Target, a DUF2283 domain-containing protein: MEGLKNLVVEDLSKLWIEYDRNTDTLYINFGEGEPDESVLIGDNVIANIREGRLISIIVTDFSRLAGL

Starting antibody Fv, numbered sequentially along its heavy (H:) and light (L:) chains, with target residues left unprefixed: VH: EVQLVQSGAEVKKPGSSVKVSCKASGYTSGYPTINWVRQAPGQGLEWMGEITIGPGSKFYAQKFQGRVTITADKSTSTAYMELSSLRSEDTAVYYCARNGDTPDAYRSFAYWGQGTTVTVSS VL: DIQMTQSPSSLSASVGDRVTITCRISENIDNKLAWYQQKPGKAPKLLIYAADNLEDGVPSRFSGSGSGTDFTLTISSLQPEDFATYYCQHTKKIFVTFGQGTKLEIK

Structure prediction before any mutation:
Amino acid sequence: MEGLKNLVVEDLSKLWIEYDRNTDTLYINFGEGEPDESVLIGDNVIANIREGRLISIIVTDFSRLAGL
Amino acid sequence: EVQLVQSGAEVKKPGSSVKVSCKASGYTSGYPTINWVRQAPGQGLEWMGEITIGPGSKFYAQKFQGRVTITADKSTSTAYMELSSLRSEDTAVYYCARNGDTPDAYRSFAYWGQGTTVTVSS
Amino acid sequence: DIQMTQSPSSLSASVGDRVTITCRISENIDNKLAWYQQKPGKAPKLLIYAADNLEDGVPSRFSGSGSGTDFTLTISSLQPEDFATYYCQHTKKIFVTFGQGTKLEIK
Repeated sequence: MEGLKNLVVEDLSKLWIEYDRNTDTLYINFGEGEPDESVLIGDNVIANIREGRLISIIVTDFSRLAGL
Repeated sequence: EVQLVQSGAEVKKPGSSVKVSCKASGYTSGYPTINWVRQAPGQGLEWMGEITIGPGSKFYAQKFQGRVTITADKSTSTAYMELSSLRSEDTAVYYCARNGDTPDAYRSFAYWGQGTTVTVSS
Repeated sequence: DIQMTQSPSSLSASVGDRVTITCRISENIDNKLAWYQQKPGKAPKLLIYAADNLEDGVPSRFSGSGSGTDFTLTISSLQPEDFATYYCQHTKKIFVTFGQGTKLEIK
């Protein structure tokens, strides 16, 4: 998580959260557009970045990580 | 039903590029992750990278970093793989494959395209 | 990268034989392993996911076992249509690798 310390979230007013039960994946969205960089944090967390701003976070295997 | 339909066979010269398409249809939930896997004649399976249609997150195998570009068009549910600076050893069948629909099958490739033969010859 | 080694690289067997193919992984991947069958000129077909779950439509003579670093695909009674190459694949991480394959020939 320290590698993300200086990232600026694209737009909190556009926050949208979606959980896909079928793939057990949580999507946290802060903006639209195509990322120019994707960063894997550990095995299960993906940060999508566009022009130095965080536009989404994807958490795979979410129920296991959350203790569900 | 889930289907992955790939673009047709290509014959290319060394030094050129190829772009293969993979149209995903029939899925009912989430954002499909499309993986690209190639197979040279008589050889095994080699993962090249992935893209998740929708969020657009993408990852490449280190071997192909700098030569491969994977993109998607979410309006058409189509993924693209472009391989540049082609060499004769890039002659292979290129497959797209999609993750399964359950947590236990995630990152297992339950659905495969028909394959696209790319031949690189002078 | 996670390294995967299949054994044997090839084998010949008779119809009705029990066949066992192994996959050894360079690190613990829990149960996160898949098996594929590929016939000449065709795309691979998923047989087993999460080490021991049979994919829908796959004959019950196929089974998977193992966890951690050692995994096995078993065909309990070999049929003529099982002539193919078999691949293991880890599903633990995004950066995917496959085993080198096991070619099964029917005598």

All structures here are computed, and the effect of each edit is inferred from those predictions rather than measured.

## Variant 1: H:Lys58

Changing H:lysine 58 to arginine, in CDR-H2, is expected to leave affinity for the target intact. Both residues hydrogen-bond to Ser38 through their backbone. Arginine adds a salt bridge with Glu34, but charge pairs near solvent often contribute little. The starting design remains the parent sequence.

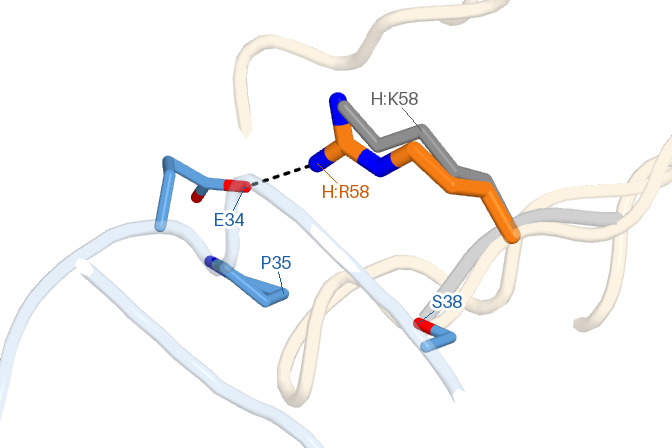
H:lysine 58 to arginine near Glu34, Pro35 and Ser38, with the old side chain gray, the new one orange and target residues blue. Here and below, any dashes link polar atoms that lie close in one sampled model; some don't hold up in repeat predictions, and the text doesn't count them.

## Variant 2: H:Tyr31 and L:Ile94

Together, H:tyrosine 31 to asparagine and L:isoleucine 94 to tryptophan produce no net change in predicted binding. In CDR-H1, asparagine keeps tyrosine's contact with Tyr27 but loses its packing and hydrogen bond with Glu18. In CDR-L3, tryptophan still covers Leu40 and Ile46 and also reaches Thr60, while H:Pro103 loses contact with Asn22. Gains and losses may cancel, and neither edit is kept.

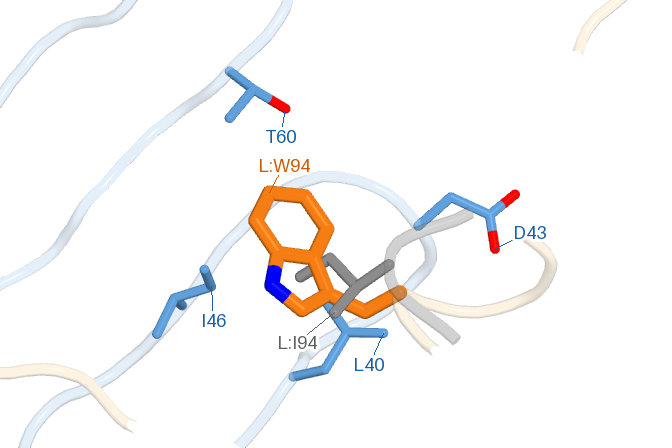
L:isoleucine 94 to tryptophan, with Leu40, Asp43, Ile46 and Thr60.

## Variant 3: H:Pro55 and H:Tyr106

If H:proline 55 to valine and H:tyrosine 106 to glutamine are made, the binder is predicted to bind better. In CDR-H2, valine rests on Tyr27 and Ile58 as proline did. In CDR-H3, glutamine keeps the Thr23 contact and gives up Thr60. The contacts do not explain the gain, and neither edit can be credited alone. Both enter the parent sequence.

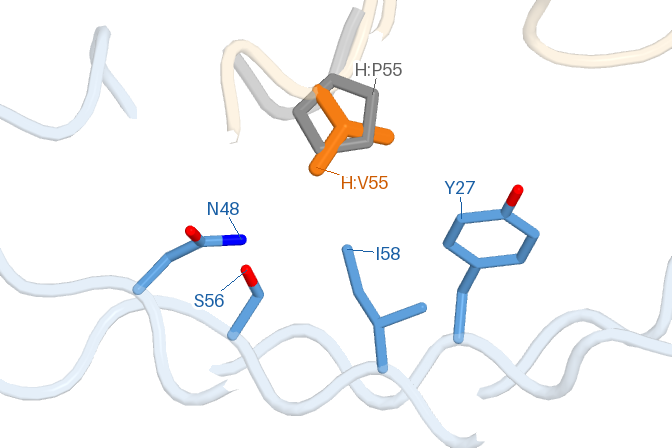
H:proline 55 to valine, with Tyr27, Asn48, Ser56 and Ile58.

## Variant 4: H:Val55

Relative to the parent sequence, the H:valine 55 to tyrosine variant is predicted to bind better. The ring extends beyond Tyr27 and Ile58 to Asn29 and Ser56, and hydrogen bonds form with Glu18 and Asn29. Elsewhere, H:Arg107 gains a hydrogen bond to the Asp43 backbone. This stretch of target strands mixes greasy and polar side chains, which seems to suit a broad ring with a hydroxyl tip. The edit is carried forward.

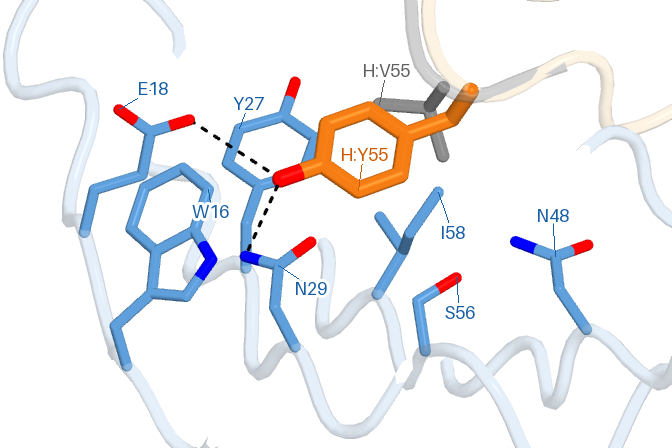
H:valine 55 to tyrosine, with Glu18, Tyr27, Asn29, Ser56 and Ile58.

## Variant 5: H:Lys58 and H:Pro103

It seems from the prediction that H:lysine 58 to arginine with H:proline 103 to alanine binds more strongly than the parent sequence. Arginine keeps the Ser38 bond and adds one to the Pro35 backbone. In CDR-H3, proline lay against Asn22 and Asp24, whereas alanine touches Thr23 and forms a backbone-to-backbone hydrogen bond with Asn22.

Proline lacks an amide hydrogen and restricts the backbone, so replacing it may permit this pairing. Arginine alone made no difference earlier, which points toward alanine, although the background has since changed. Both edits join the parent sequence.

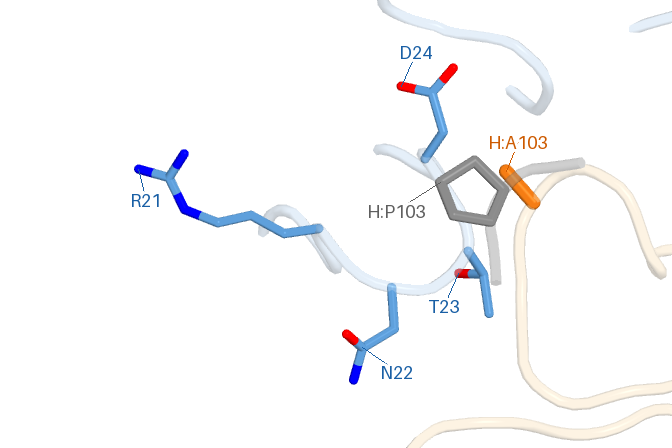
H:proline 103 to alanine, with Arg21, Asn22, Thr23 and Asp24.

## Variant 6: H:Tyr55 and H:Gln106

When H:tyrosine 55 to isoleucine and H:glutamine 106 to tyrosine are applied, predicted binding weakens sharply. Isoleucine holds Tyr27 and Ile58 but loses Asn29 and Ser56, and H:Tyr106 trades Thr23 for Thr60. The hydrogen bonds from H:Ser57 to Asn48 and from H:Arg58 to Pro35 also disappear, suggesting that CDR-H2 sits less snugly. The pair is discarded.

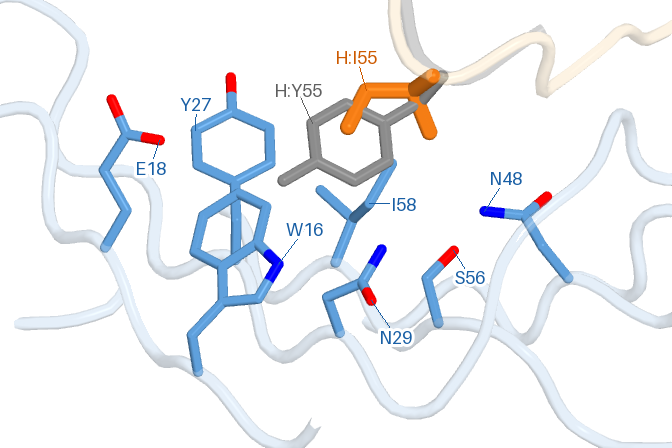
H:tyrosine 55 to isoleucine, with Tyr27, Asn29, Asn48, Ser56 and Ile58.

## Variant 7: H:Tyr31 and H:Tyr55

Combining H:tyrosine 31 to histidine with H:tyrosine 55 to isoleucine is expected to lower affinity greatly. Histidine preserves the Glu18 hydrogen bond and the Tyr27 contact, though it no longer packs against Glu18. Isoleucine again misses Asn29 and Ser56, and H:Ser57 again releases Asn48. The repeated pattern casts suspicion on H:Ile55. Neither edit is kept.

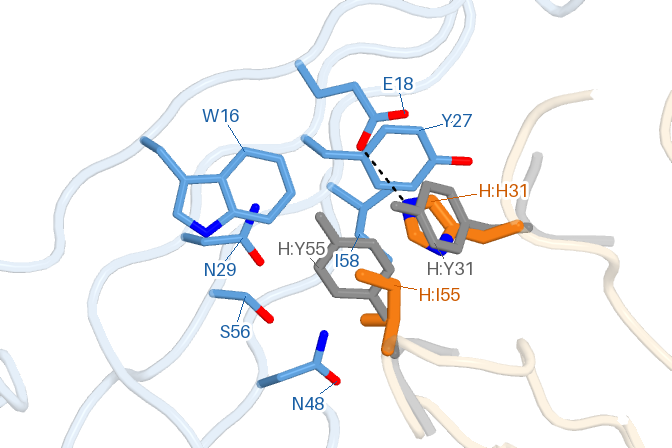
H:tyrosine 55 to isoleucine and H:tyrosine 31 to histidine, with Glu18, Tyr27, Asn29, Ser56 and Ile58.

## Variant 8: H:Tyr31 and L:Phe95

Introduced into the parent sequence, H:tyrosine 31 to histidine and L:phenylalanine 95 to proline produce no net change in modelled binding. Histidine again bonds to Glu18 and touches Tyr27. In CDR-L3, proline gives up Leu40 and L:Ile94 leaves Ile46, but L:Lys92 gains a salt bridge with Asp43, and H:Tyr55 a hydrogen bond to Glu18. Histidine thus looks tolerable, which further implicates isoleucine in variant 7. The parent sequence stands.

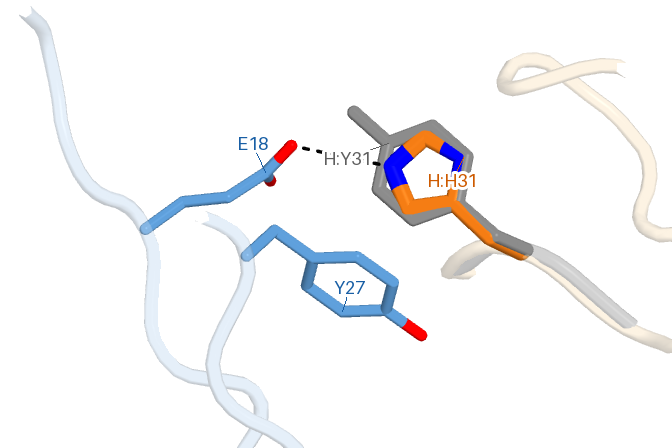
H:tyrosine 31 to histidine, with Glu18 and Tyr27.

## Variant 9: H:Tyr31 and H:Ser57

With H:tyrosine 31 to aspartate and H:serine 57 to asparagine, the binder is predicted to bind worse. Aspartate makes no lasting contact, plausibly because Glu18 repels its negative charge. In CDR-H2, asparagine retains serine's hydrogen bond to Asn48 and adds packing against Ile46 and Asn48, but H:Arg58 loses its Ser38 bond. Either edit could be responsible, and both are dropped.

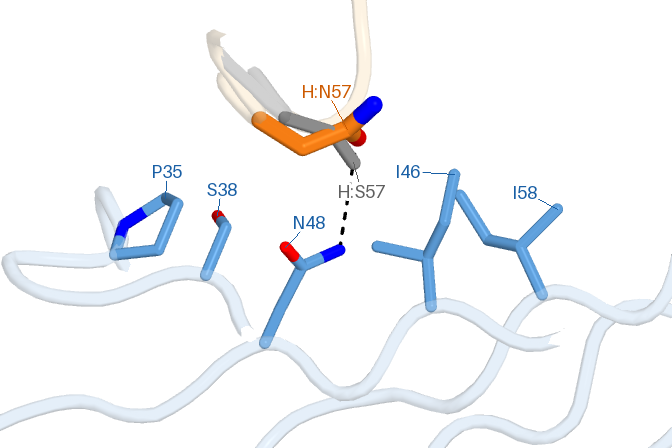
H:serine 57 to asparagine, with Ser38, Ile46 and Asn48.

## Variant 10: L:Phe95

On its own, L:phenylalanine 95 to proline gives a variant predicted to bind about as well as the parent sequence. Its Leu40 contact vanishes, as does that of L:Ile94 with Ile46. Salt bridges appear from L:Lys32 to Asp61 and from L:Lys92 to Asp43, and may compensate. The ring appears dispensable, but the edit is not adopted.

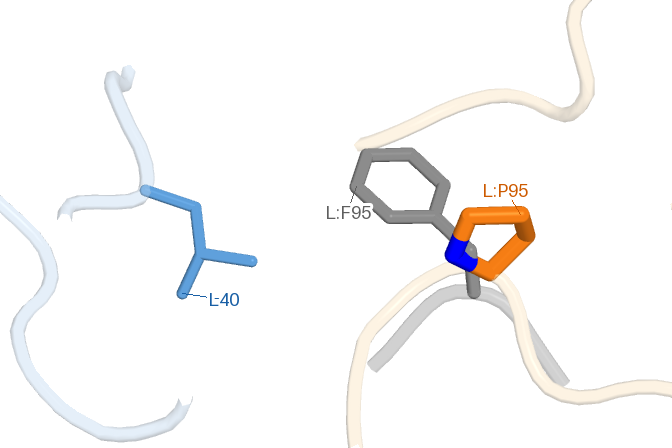
L:phenylalanine 95 to proline, with Leu40.

## Variant 11: H:Tyr31

The H:tyrosine 31 to valine variant seems, in the model, to bind less strongly than the parent sequence. Valine touches Tyr27 but offers Glu18 no hydrogen bond, and a bond gained between H:Ser29 and Asn22 does not make up the difference. Asparagine also lost Glu18 without a net penalty, though in another background and with a second edit. An uncharged polar group may therefore matter more than that particular bond. Tyrosine stays.

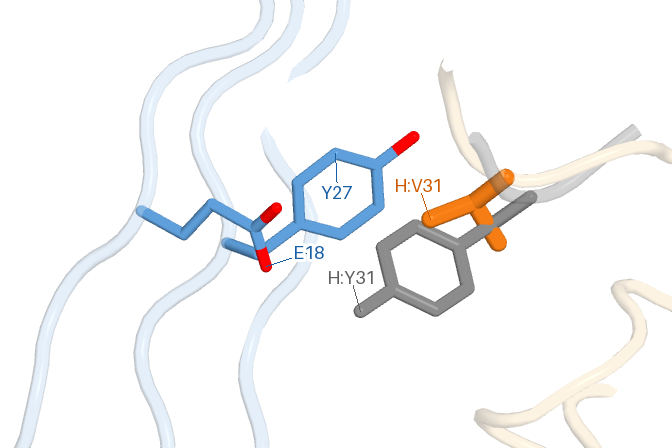
H:tyrosine 31 to valine, with Glu18 and Tyr27.

## Variant 12: H:Tyr55 and H:Ala103

When H:tyrosine 55 to threonine and H:alanine 103 to methionine are applied, computed binding weakens greatly. Threonine retains only Tyr27 and Ile58, its hydroxyl apparently too close to the backbone to reach Asn29. Methionine keeps the Asn22 backbone bond but shifts from Thr23 to Asp24. H:Tyr31 stops packing against Glu18, and both H:Arg107 and L:Lys93 release Asp43, so the loosening is widespread. Neither edit is kept.

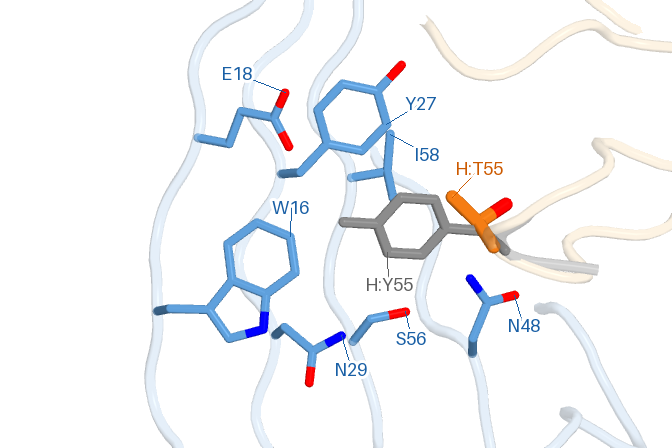
H:tyrosine 55 to threonine, with Tyr27, Asn29, Ser56 and Ile58.

## Variant 13: H:Tyr55

Changing H:tyrosine 55 to tryptophan is expected to leave affinity essentially intact. The indole covers Tyr27, Asn29, Ser56 and Ile58 and adds Trp16, but forms no hydrogen bond to Asn29. Broad aromatic coverage can apparently stand in for that bond. The parent sequence keeps tyrosine.

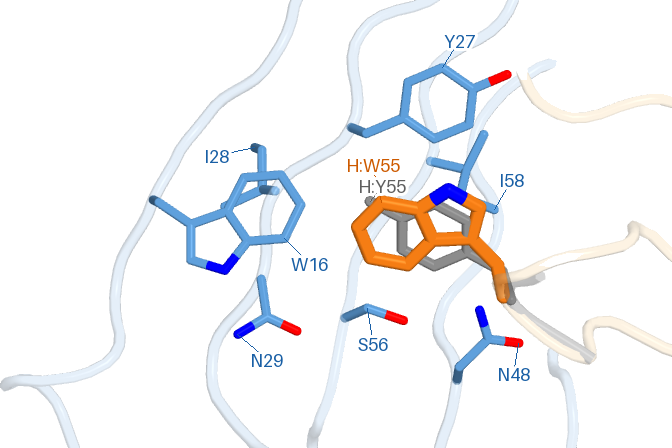
H:tyrosine 55 to tryptophan, with Trp16, Tyr27, Asn29, Ser56 and Ile58.

## Variant 14: H:Tyr55 and H:Phe59

Introduced together, H:tyrosine 55 to threonine and H:phenylalanine 59 to leucine produce a large loss in predicted binding. Threonine now touches only Ile58. In CDR-H2, leucine keeps phenylalanine's contacts with Ser38, Leu40 and Ile46 but misses Val39. H:Tyr31 again loses its Glu18 packing and H:Arg107 its Asp43 bond, despite new contacts from L:Lys93 (a salt bridge to Asp43) and L:Ile94 (to Asn44). Leucine's share of the loss is unknown, and the pair is discarded.

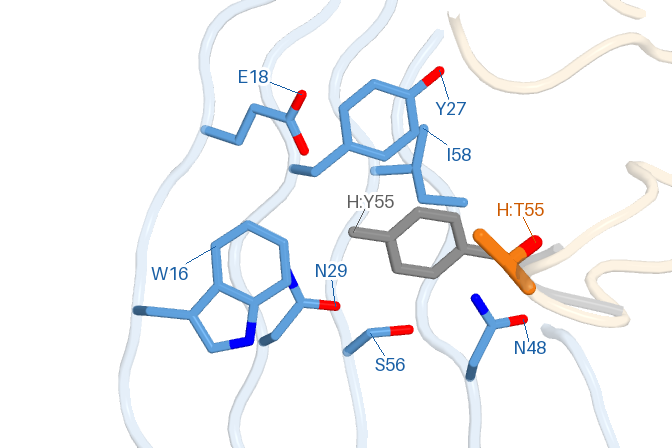
H:tyrosine 55 to threonine, with Glu18, Tyr27, Asn29, Ser56 and Ile58.

## Variant 15: H:Ser57 and H:Thr102

If H:serine 57 to leucine and H:threonine 102 to tyrosine are made, the binder is predicted to bind far worse. In the parent sequence, serine hydrogen-bonds to Asn48, and the CDR-H3 threonine only grazes Asn22 and Thr23. Leucine cannot make that side-chain bond, and either larger residue might crowd the interface. The variant has no reliably placed complex, so these explanations are conjecture. Both edits are dropped.

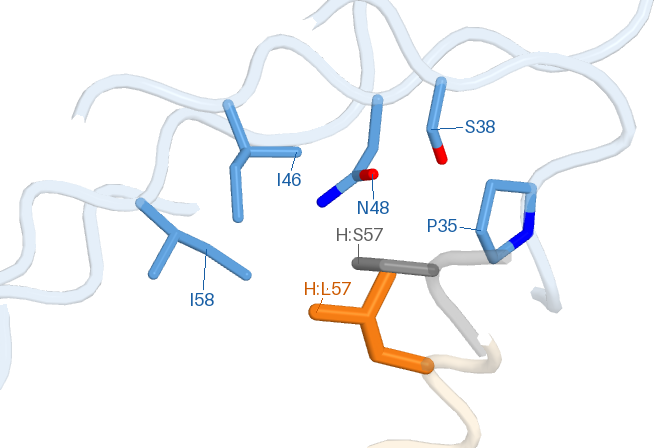
H:serine 57 to leucine, with Ser38, Ile46 and Asn48.

## Variant 16: H:Tyr55

Relative to the parent sequence, the H:tyrosine 55 to lysine variant is predicted to bind worse. Lysine touches Tyr27 and Ile58 and still hydrogen-bonds to Asn29, but loses the packing against Asn29 and Ser56. Tryptophan fares better with that packing and no bond, so the flat surface appears to be what counts. Tyrosine is retained.

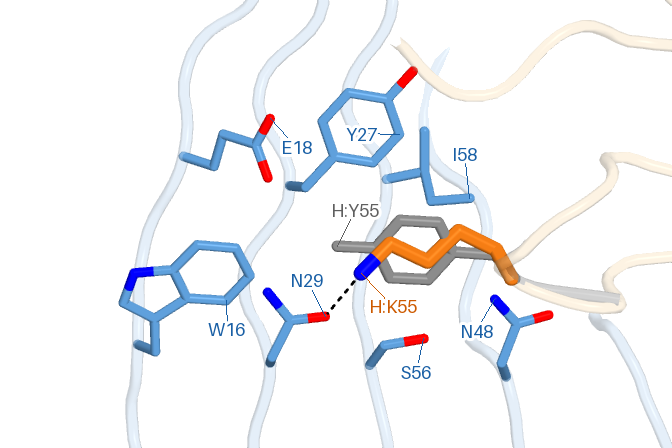
H:tyrosine 55 to lysine, with Tyr27, Asn29, Ser56 and Ile58.

## Variant 17: L:Ile94

It seems that the L:isoleucine 94 to phenylalanine variant binds about as strongly in the model as the parent sequence. Phenylalanine keeps Leu40 and Ile46 and adds packing and a backbone hydrogen bond with Asp43, which also gains a salt bridge from L:Lys93. However, H:Arg58 loses its bond to Ser38 and H:Arg107 its bond to Asp43. Contacts appear to be exchanged without benefit, and isoleucine stays.

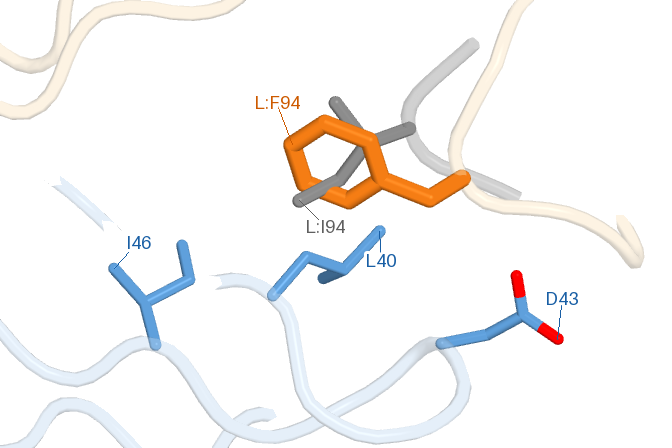
L:isoleucine 94 to phenylalanine, with Leu40, Asp43 and Ile46.

## Variant 18: H:Arg58 and H:Ala103

When H:arginine 58 to glutamine and H:alanine 103 to glycine are applied, predicted binding falls steeply. The backbone bonds with Ser38 and Asn22 survive, but glutamine loses Pro35 and glycine loses Thr23. Removing a positive charge beside an acidic target may hurt, as may the flexibility glycine brings to CDR-H3. The effects cannot be separated, and neither edit is kept.

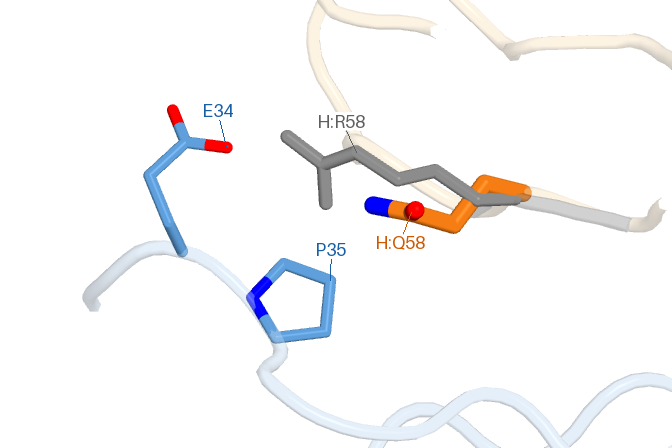
H:arginine 58 to glutamine, with Glu34 and Pro35.

## The resulting design

The best design overall is variant 5, which carries H:Tyr55, H:Arg58, H:Ala103 and H:Gln106. It is predicted to bind far better than the starting design, with a confidently modelled interface.

Its sequence: VH: EVQLVQSGAEVKKPGSSVKVSCKASGYTSGYPTINWVRQAPGQGLEWMGEITIGYGSRFYAQKFQGRVTITADKSTSTAYMELSSLRSEDTAVYYCARNGDTADAQRSFAYWGQGTTVTVSS VL: DIQMTQSPSSLSASVGDRVTITCRISENIDNKLAWYQQKPGKAPKLLIYAADNLEDGVPSRFSGSGSGTDFTLTISSLQPEDFATYYCQHTKKIFVTFGQGTKLEIK

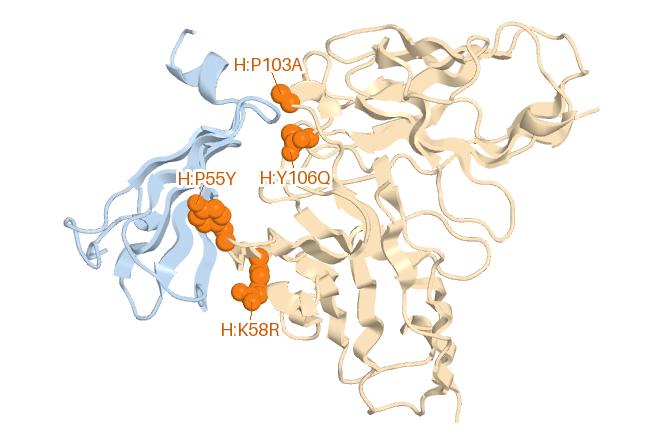
The final complex, with the target pale blue, the binder pale orange and the side chains that differ from the start as orange spheres.

Above all, the predictions favor a large aromatic at H:55, either tyrosine or tryptophan, spanning Tyr27, Asn29, Ser56 and Ile58. Nearby, they favor tyrosine or histidine at H:31 for Glu18 and Tyr27, and serine at H:57 for Asn48. H:Phe59 and a hydrophobic residue at L:94 cover Leu40 and Ile46, while L:95 is more forgiving. Against the target's loops, the favored combination is H:Arg58 beside Pro35, H:Ala103 pairing with the Asn22 backbone, and H:Gln106 on Thr23, though each was gained as part of a double edit.

The predictions argue against small, aliphatic or lysine side chains at H:55 and against valine at H:31. On evidence from paired edits only, they also discourage aspartate at H:31, added bulk at H:57 and H:102, and glutamine at H:58 together with glycine at H:103.